Researcher: An arginine at the end of a strand, just after a proline, stands out in this site. It belongs to UPF0235 protein E7047_05425 from a Lentisphaerota bacterium, and our sequence may cover only one domain.

The target is: MEPVPDGAVTSQGNDTCLISCLATPRASRNALCNWHDGRLKVALAAPPVDGEANKVLVKFMAGVLNVNKSSVEVVNGLTGRRKVVAVKGLSVQEVKDMLTGALQKS

The starting design, a 70-residue minibinder, is: SMSKEEALEFYSSKHKRLVEQGASNEALDEVPDAIYDWYEENATAKEYKEYGLRFWLRAKKAEEEAAARQ

Predicted structure:
Amino acid sequence: MEPVPDGAVTSQGNDTCLISCLATPRASRNALCNWHDGRLKVALAAPPVDGEANKVLVKFMAGVLNVNKSSVEVVNGLTGRRKVVAVKGLSVQEVKDMLTGALQKS
Amino acid sequence: SMSKEEALEFYSSKHKRLVEQGASNEALDEVPDAIYDWYEENATAKEYKEYGLRFWLRAKKAEEEAAARQ
């Protein structure tokens, strides 16, 4: 079991977690892959086009974390593969636990 | 060393071969990771977007063609 890297999941204020991600646009299937260079590697069934990958990332992460899509937002890295995703309504530890569980099942 | 066009051809050909061989999703995912990393280091942001999309379209076509042969 791979531990969550230091700084990969942090708090922003009282109700928001920030997740450092590395997006990989590909032809099919969304998946959590592994931790890479302090970032959660996420394969996305989306073209590498402005906004497309971000929309798919938001929807996929909301499902993984069992929160509404409206609670999830890309707040940094709107272009490029290195992105920061904000999640409302979960503690840092809850996010870490859910990501660890999802990575073990993948 | 490689030009941007050469990288596109190299990685697209590698992806197509792996698809035709029925490679695992893990092996297939290594190809987009490698080509996107290469362009991040060797291309402007505009070139990254252009060549990344060209790779993705070729990858999608290769996967569709392989599925059609089943």

How do they meet?

Modeller: All structures and binding outcomes here come from computed models of the complex, not from measurement. That arginine is the target's Arg26. The binder's second helix faces it, along with target Thr24, Lys41, Arg81 and Arg82. The third helix lays Trp56 against the target's Arg26, Ala27 and the loop from Ala46 to Pro48. Each step makes one replacement in the parent sequence, meaning the best binder so far.

Researcher: Does D33L, in the second helix, undermine what the parent sequence does well?

Modeller: Yes, predicted binding falls. The binder's Asp33 hydrogen-bonds to target Thr24 and forms salt bridges with Lys41 and Arg81. Leucine rests against Thr24 and Lys41 but can make none of those bonds, which probably explains the loss. The binder's Tyr36 also loses a hydrogen bond.

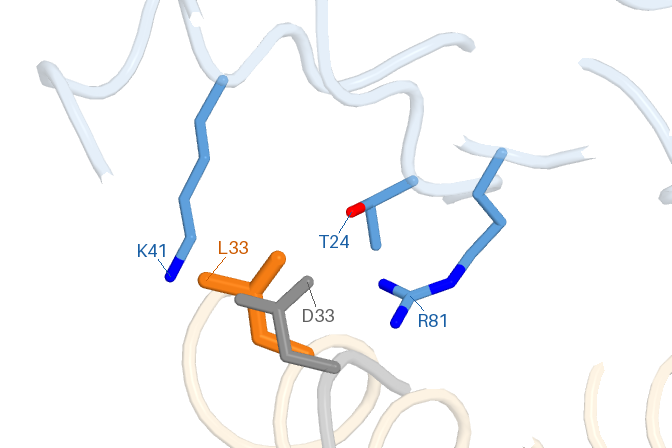
D33L beside target Thr24, Lys41 and Arg81, with the old side chain gray, the new one orange and target residues blue. In every panel, a dashed line is a polar contact in that particular model; only those that persist from model to model count as bonds in the text.

Researcher: Is Y36I, a turn further along, a gain or a loss?

Modeller: A predicted loss. Tyr36 lies against target Thr24, Pro25 and Arg81 and hydrogen-bonds to the Pro25 backbone. Isoleucine is shorter and has no hydroxyl. No reliable bound arrangement emerges, so its contacts are unknown.

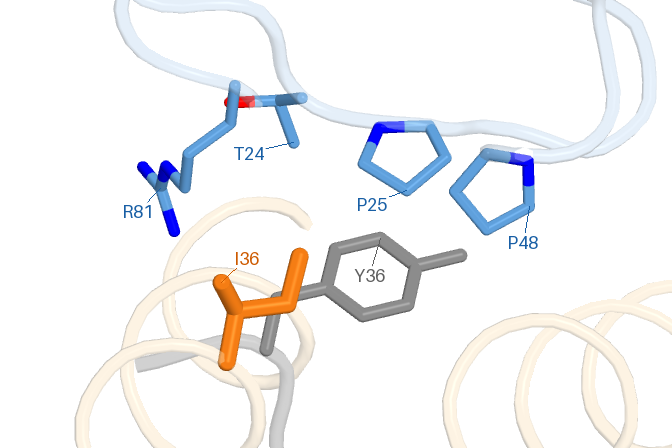
Y36I with target Thr24, Pro25, Pro48 and Arg81.

Researcher: What does G52L, in the third helix, do to binding?

Modeller: It is predicted to weaken it. Gly52 only grazes target Pro48, and with leucine the binder cannot be placed with confidence. The gap may be too narrow for so large a side chain.

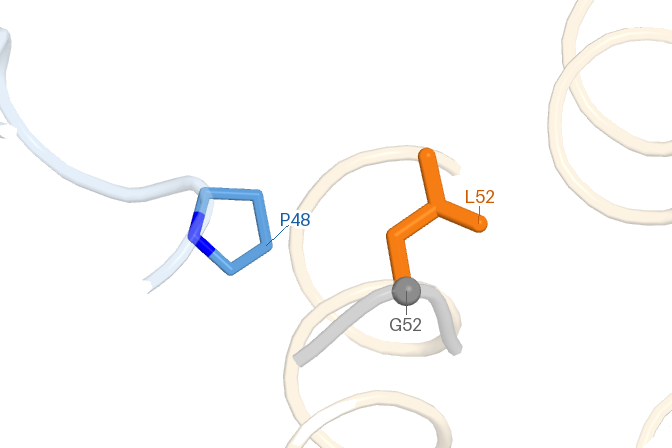
G52L beside target Pro48.

Researcher: Does L53I, next door, undercut the parent sequence?

Modeller: No, it keeps pace in the predictions. Leu53 brushes target Pro47, Pro48 and Val49, while isoleucine settles against Val49. Either hydrophobic shape seems acceptable, and the parent keeps leucine.

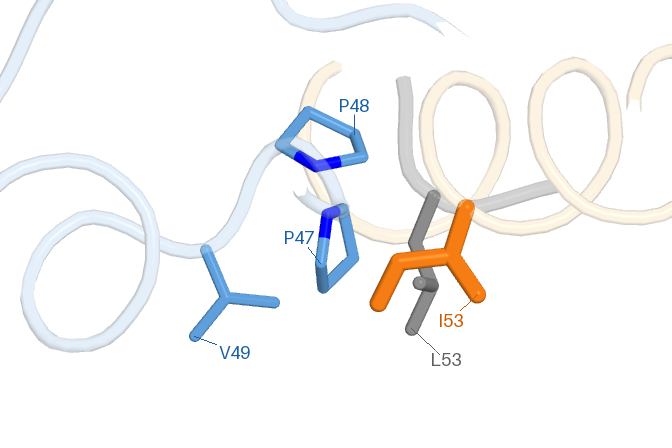
L53I with target Pro47, Pro48 and Val49.

Researcher: Would you call Y36R a gain or a loss?

Modeller: A large predicted loss, with no trustworthy placement of the binder. The ring that lay against target Pro25 and Arg81 is gone, and a positive charge beside Arg81 is plausibly repelled.

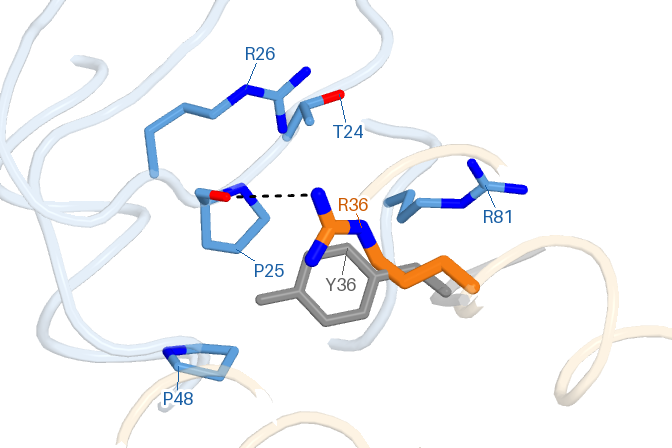
Y36R with target Thr24, Pro25, Arg26 and Arg81.

Researcher: How does D33W affect binding?

Modeller: Modelled binding weakens, and the arrangement of the complex becomes uncertain. Like leucine, tryptophan lacks the charge that pairs with target Lys41 and Arg81, and its bulk may also crowd Thr24.

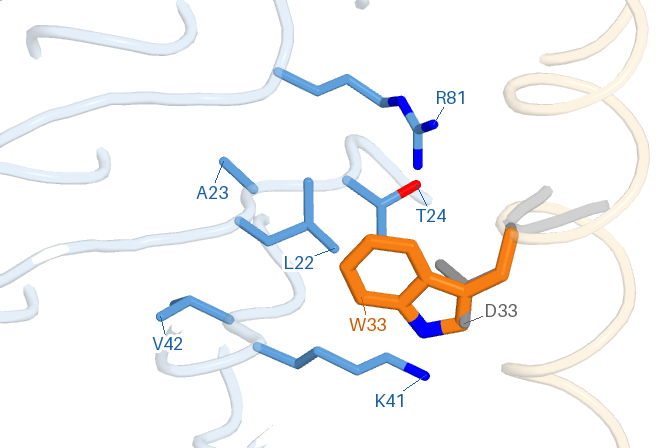
D33W with target Thr24, Lys41 and Arg81.

Researcher: Does D29S, in the second helix, compromise the interface?

Modeller: No, predicted binding stays level. Asp29 leans on target Arg26 and forms a salt bridge with it. Serine instead touches target Cys33 and hydrogen-bonds to Lys41, while the binder's Asn25 picks up a hydrogen bond to Arg26. These may offset the missing bridge. Asp29 stays in the parent.

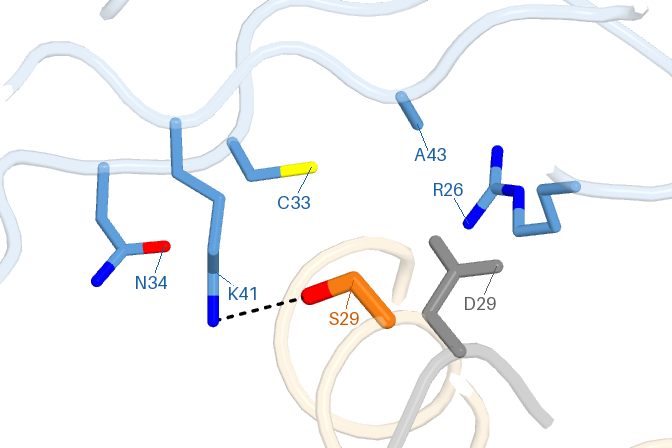
D29S with target Arg26, Cys33 and Lys41.

Researcher: Is G52S a gain or a loss?

Modeller: A predicted gain, and it enters the parent sequence. Serine sits against target Pro48, which glycine hardly reached. Given the leucine result, this gap seems to suit a small side chain, and serine may also steady the helix. The binder's Asp33 trades its bonds to target Thr24 and Arg81 for a salt bridge with Arg26, so the effect is not purely local.

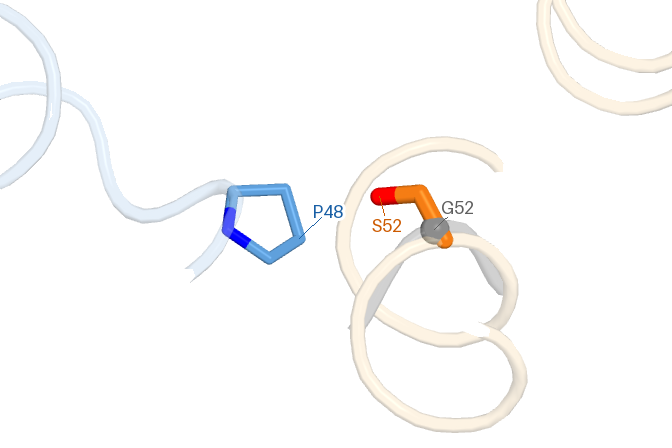
G52S beside target Pro48.

Researcher: What does E63D, further along the third helix, do?

Modeller: It sharply weakens predicted binding, leaving no dependable bound arrangement. In this parent, Glu63 rests against target Ala27. Aspartate keeps the charge but is one carbon shorter and less favorable in helices. Either could matter, though one modest contact hardly explains so large a drop.

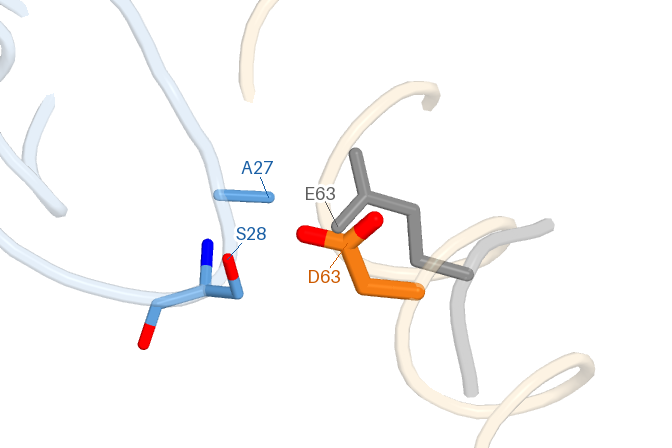
E63D with target Ala27 and Ser28.

Researcher: Does E63R undermine the parent sequence?

Modeller: Yes, according to the prediction. Arginine keeps the contact with target Ala27 and adds Ser28, so the contacts do not explain the loss. A positive charge may be unwelcome near target Arg26 and Arg29.

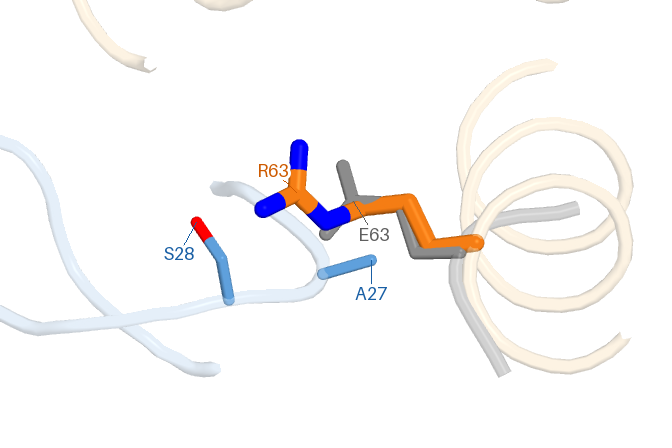
E63R with target Ala27 and Ser28.

Researcher: Does E40D, in the second helix, count as a gain or a loss?

Modeller: A modelled loss. Glu40 now forms salt bridges with both target Arg81 and Arg82, whereas aspartate holds only Arg82. The longer side chain is apparently needed to reach both.

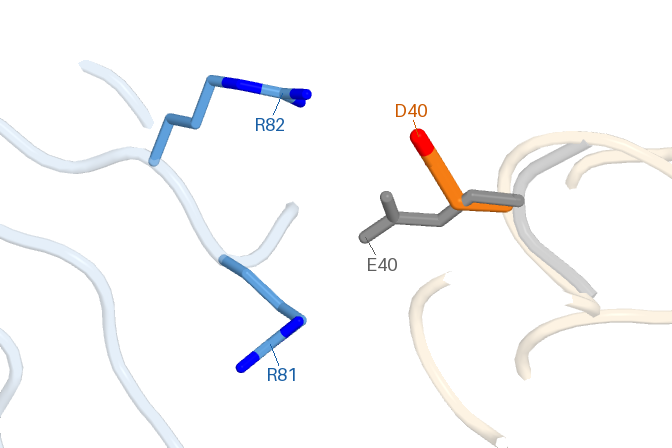
E40D with target Arg81 and Arg82.

Researcher: What happens to binding with E63G?

Modeller: It is expected to weaken. Glycine gives up the contact with target Ala27, makes no lasting substitute and may loosen the helix. Taken together, the replacements here suggest that both length and negative charge matter.

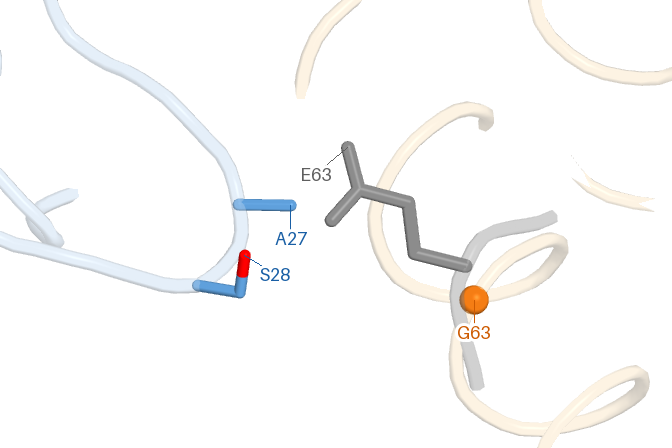
E63G with target Ala27 and Ser28.

Researcher: Does P32F, in the second helix, work against the parent sequence?

Modeller: No, it builds on it in the predictions and is carried forward alongside Ser52. Pro32 touches target Arg26. Phenylalanine touches both Arg26 and Ala27, and the binder's Leu53 gains contact with target Val49. An aromatic ring offers arginine a broad surface, and removing proline may also help the helix.

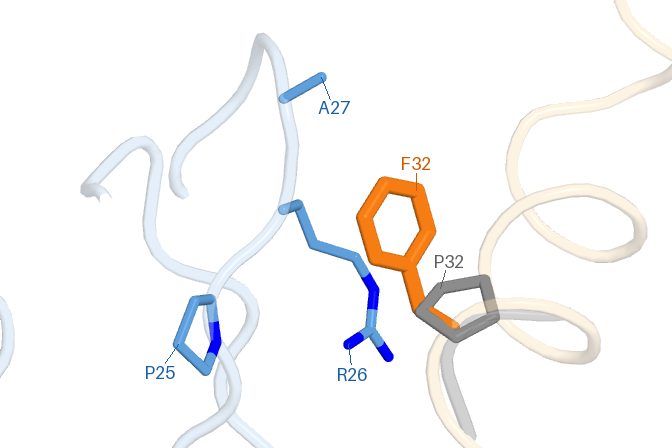
P32F with target Pro25, Arg26 and Ala27.

Researcher: Is N25E, earlier in that helix, a gain or a loss?

Modeller: A computed gain, so it joins the parent sequence. Asn25 simply rests against target Arg29. Glutamate keeps that contact and adds a salt bridge and a backbone hydrogen bond with Arg26, so an acid seems well suited to these arginines. The binder's Asp33 gives up its bridge to Arg26 and recovers its hydrogen bond to target Thr24.

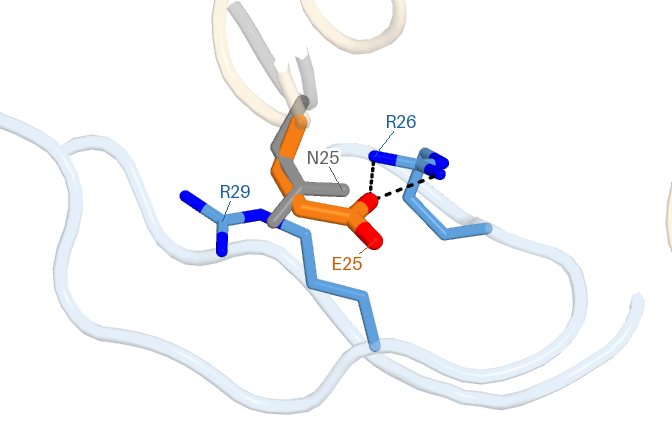
N25E with target Arg26 and Arg29.

Researcher: What does Y36F do to binding?

Modeller: It greatly weakens predicted binding, although only a hydroxyl is removed. Phenylalanine still lies against target Pro25 and Arg81 and touches Thr24, but loses the Pro48 contact and the hydrogen bond to the Pro25 backbone. The binder's Glu25 and Asp33 each lose a hydrogen bond too. The hydroxyl probably helps position the whole helix, which also fits the isoleucine and arginine results.

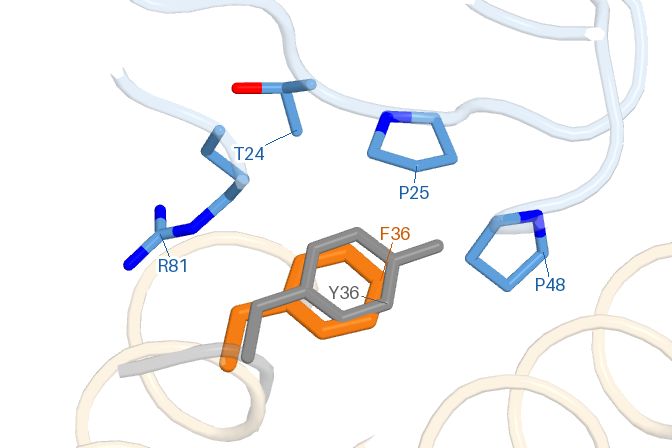
Y36F with target Thr24, Pro25, Pro48 and Arg81.

Researcher: Does D33E undermine the existing fit?

Modeller: Yes, the prediction worsens. Glutamate still touches target Thr24 and pairs with Lys41, but loses aspartate's hydrogen bond to Thr24 and salt bridge with Arg81. Charge alone seems insufficient here. Unlike position 40, this one favors the shorter acid.

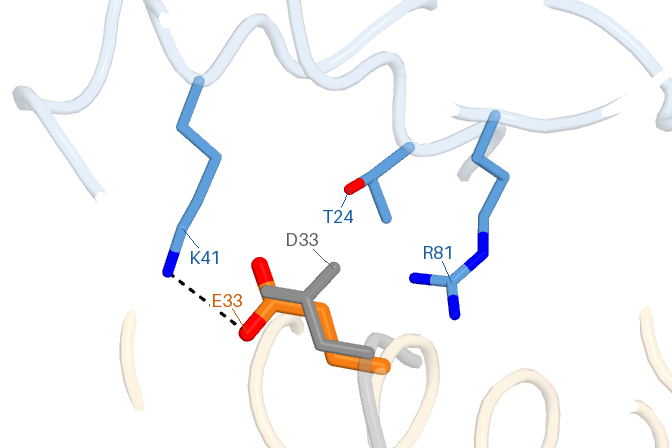
D33E with target Thr24, Lys41 and Arg81.

Researcher: Do you expect a gain or a loss from E25L?

Modeller: A predicted loss. Leucine keeps the contact with target Arg29 but drops both of glutamate's bonds to Arg26. Its contacts resemble those of the original asparagine, supporting the idea that glutamate helps through those bonds.

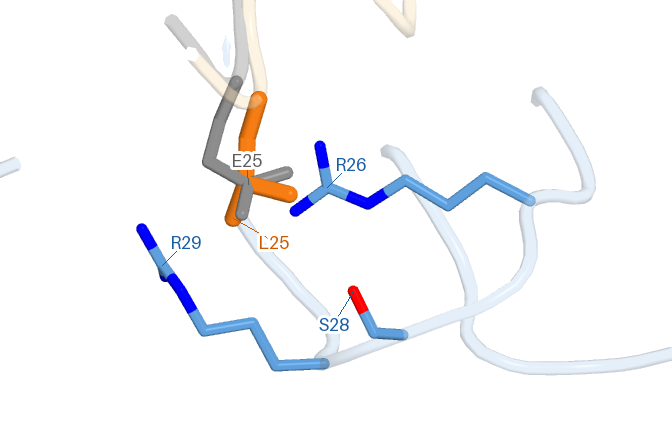
E25L with target Arg26, Ser28 and Arg29.

Researcher: How does D29F change binding?

Modeller: It weakens it in the model. Asp29 now forms salt bridges with target Arg26 and Arg29. Phenylalanine spreads across target Thr24, Arg26, Cys33, Lys41 and Ala43, but forms neither bridge, and the binder's Glu25 swaps its bonds to Arg26 for a bridge to Arg29. Serine was tolerated in an earlier parent, so the trouble may be bulk disturbing the polar network more than lost charge alone.

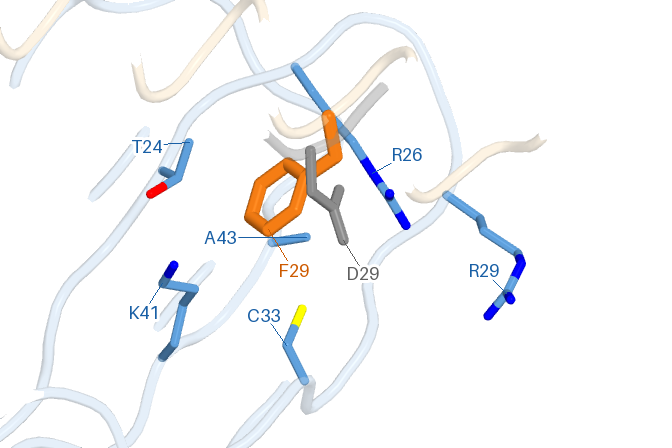
D29F with target Thr24, Arg26, Arg29, Cys33, Lys41 and Ala43.

Researcher: Does A27E, in the binder's second helix, undermine anything?

Modeller: No, predicted binding holds steady. Neither alanine nor glutamate makes a lasting contact with the target, so the added charge seems to have no partner. The parent keeps alanine.

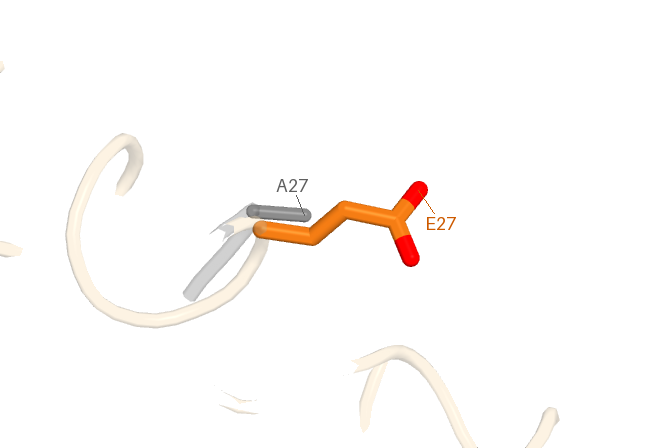
A27E, with no target residue near enough to be drawn.

Researcher: Which design comes out best overall?

Modeller: The one carrying G52S, P32F and N25E. It is predicted to bind far better than the starting design, with a confidently modelled interface.

Its sequence is: SMSKEEALEFYSSKHKRLVEQGASEEALDEVFDAIYDWYEENATAKEYKEYSLRFWLRAKKAEEEAAARQ

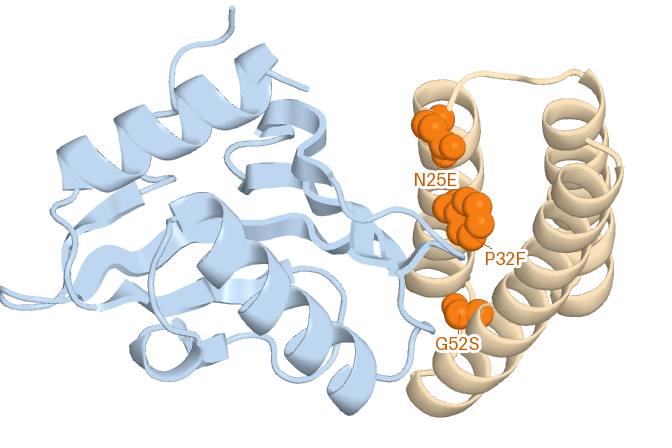
The whole final complex, with the target pale blue, the binder pale orange and side chains that differ from the start as orange spheres.

Researcher: What does this target want from a binder?

Modeller: The predictions favor acids placed precisely against its positive side chains. On the binder, that means Glu25 and Asp29 facing target Arg26 and Arg29, Asp33 reaching Thr24, Lys41 and Arg81, and Glu40 spanning Arg81 and Arg82. Position 63 also favors glutamate, which pairs with target Arg26 in the final model.

Among those charges, the models favor the binder's Phe32 against target Arg26, Tyr36 with its hydroxyl for the Pro25 backbone, and a small serine at 52 against Pro48. The binder's Trp56 hydrogen-bonds to the backbone of target Arg26 and Ala46, and its Asp37 pairs with Arg81, though neither is tested by replacement. Binder positions 27 and 53 show some tolerance.

The predictions argue against large hydrophobic side chains at binder positions 25, 29, 33 and 52, arginine at 36 or 63, and glycine at 63. They also warn against seemingly mild changes: removing the hydroxyl at 36, or exchanging aspartate and glutamate at 33, 40 or 63.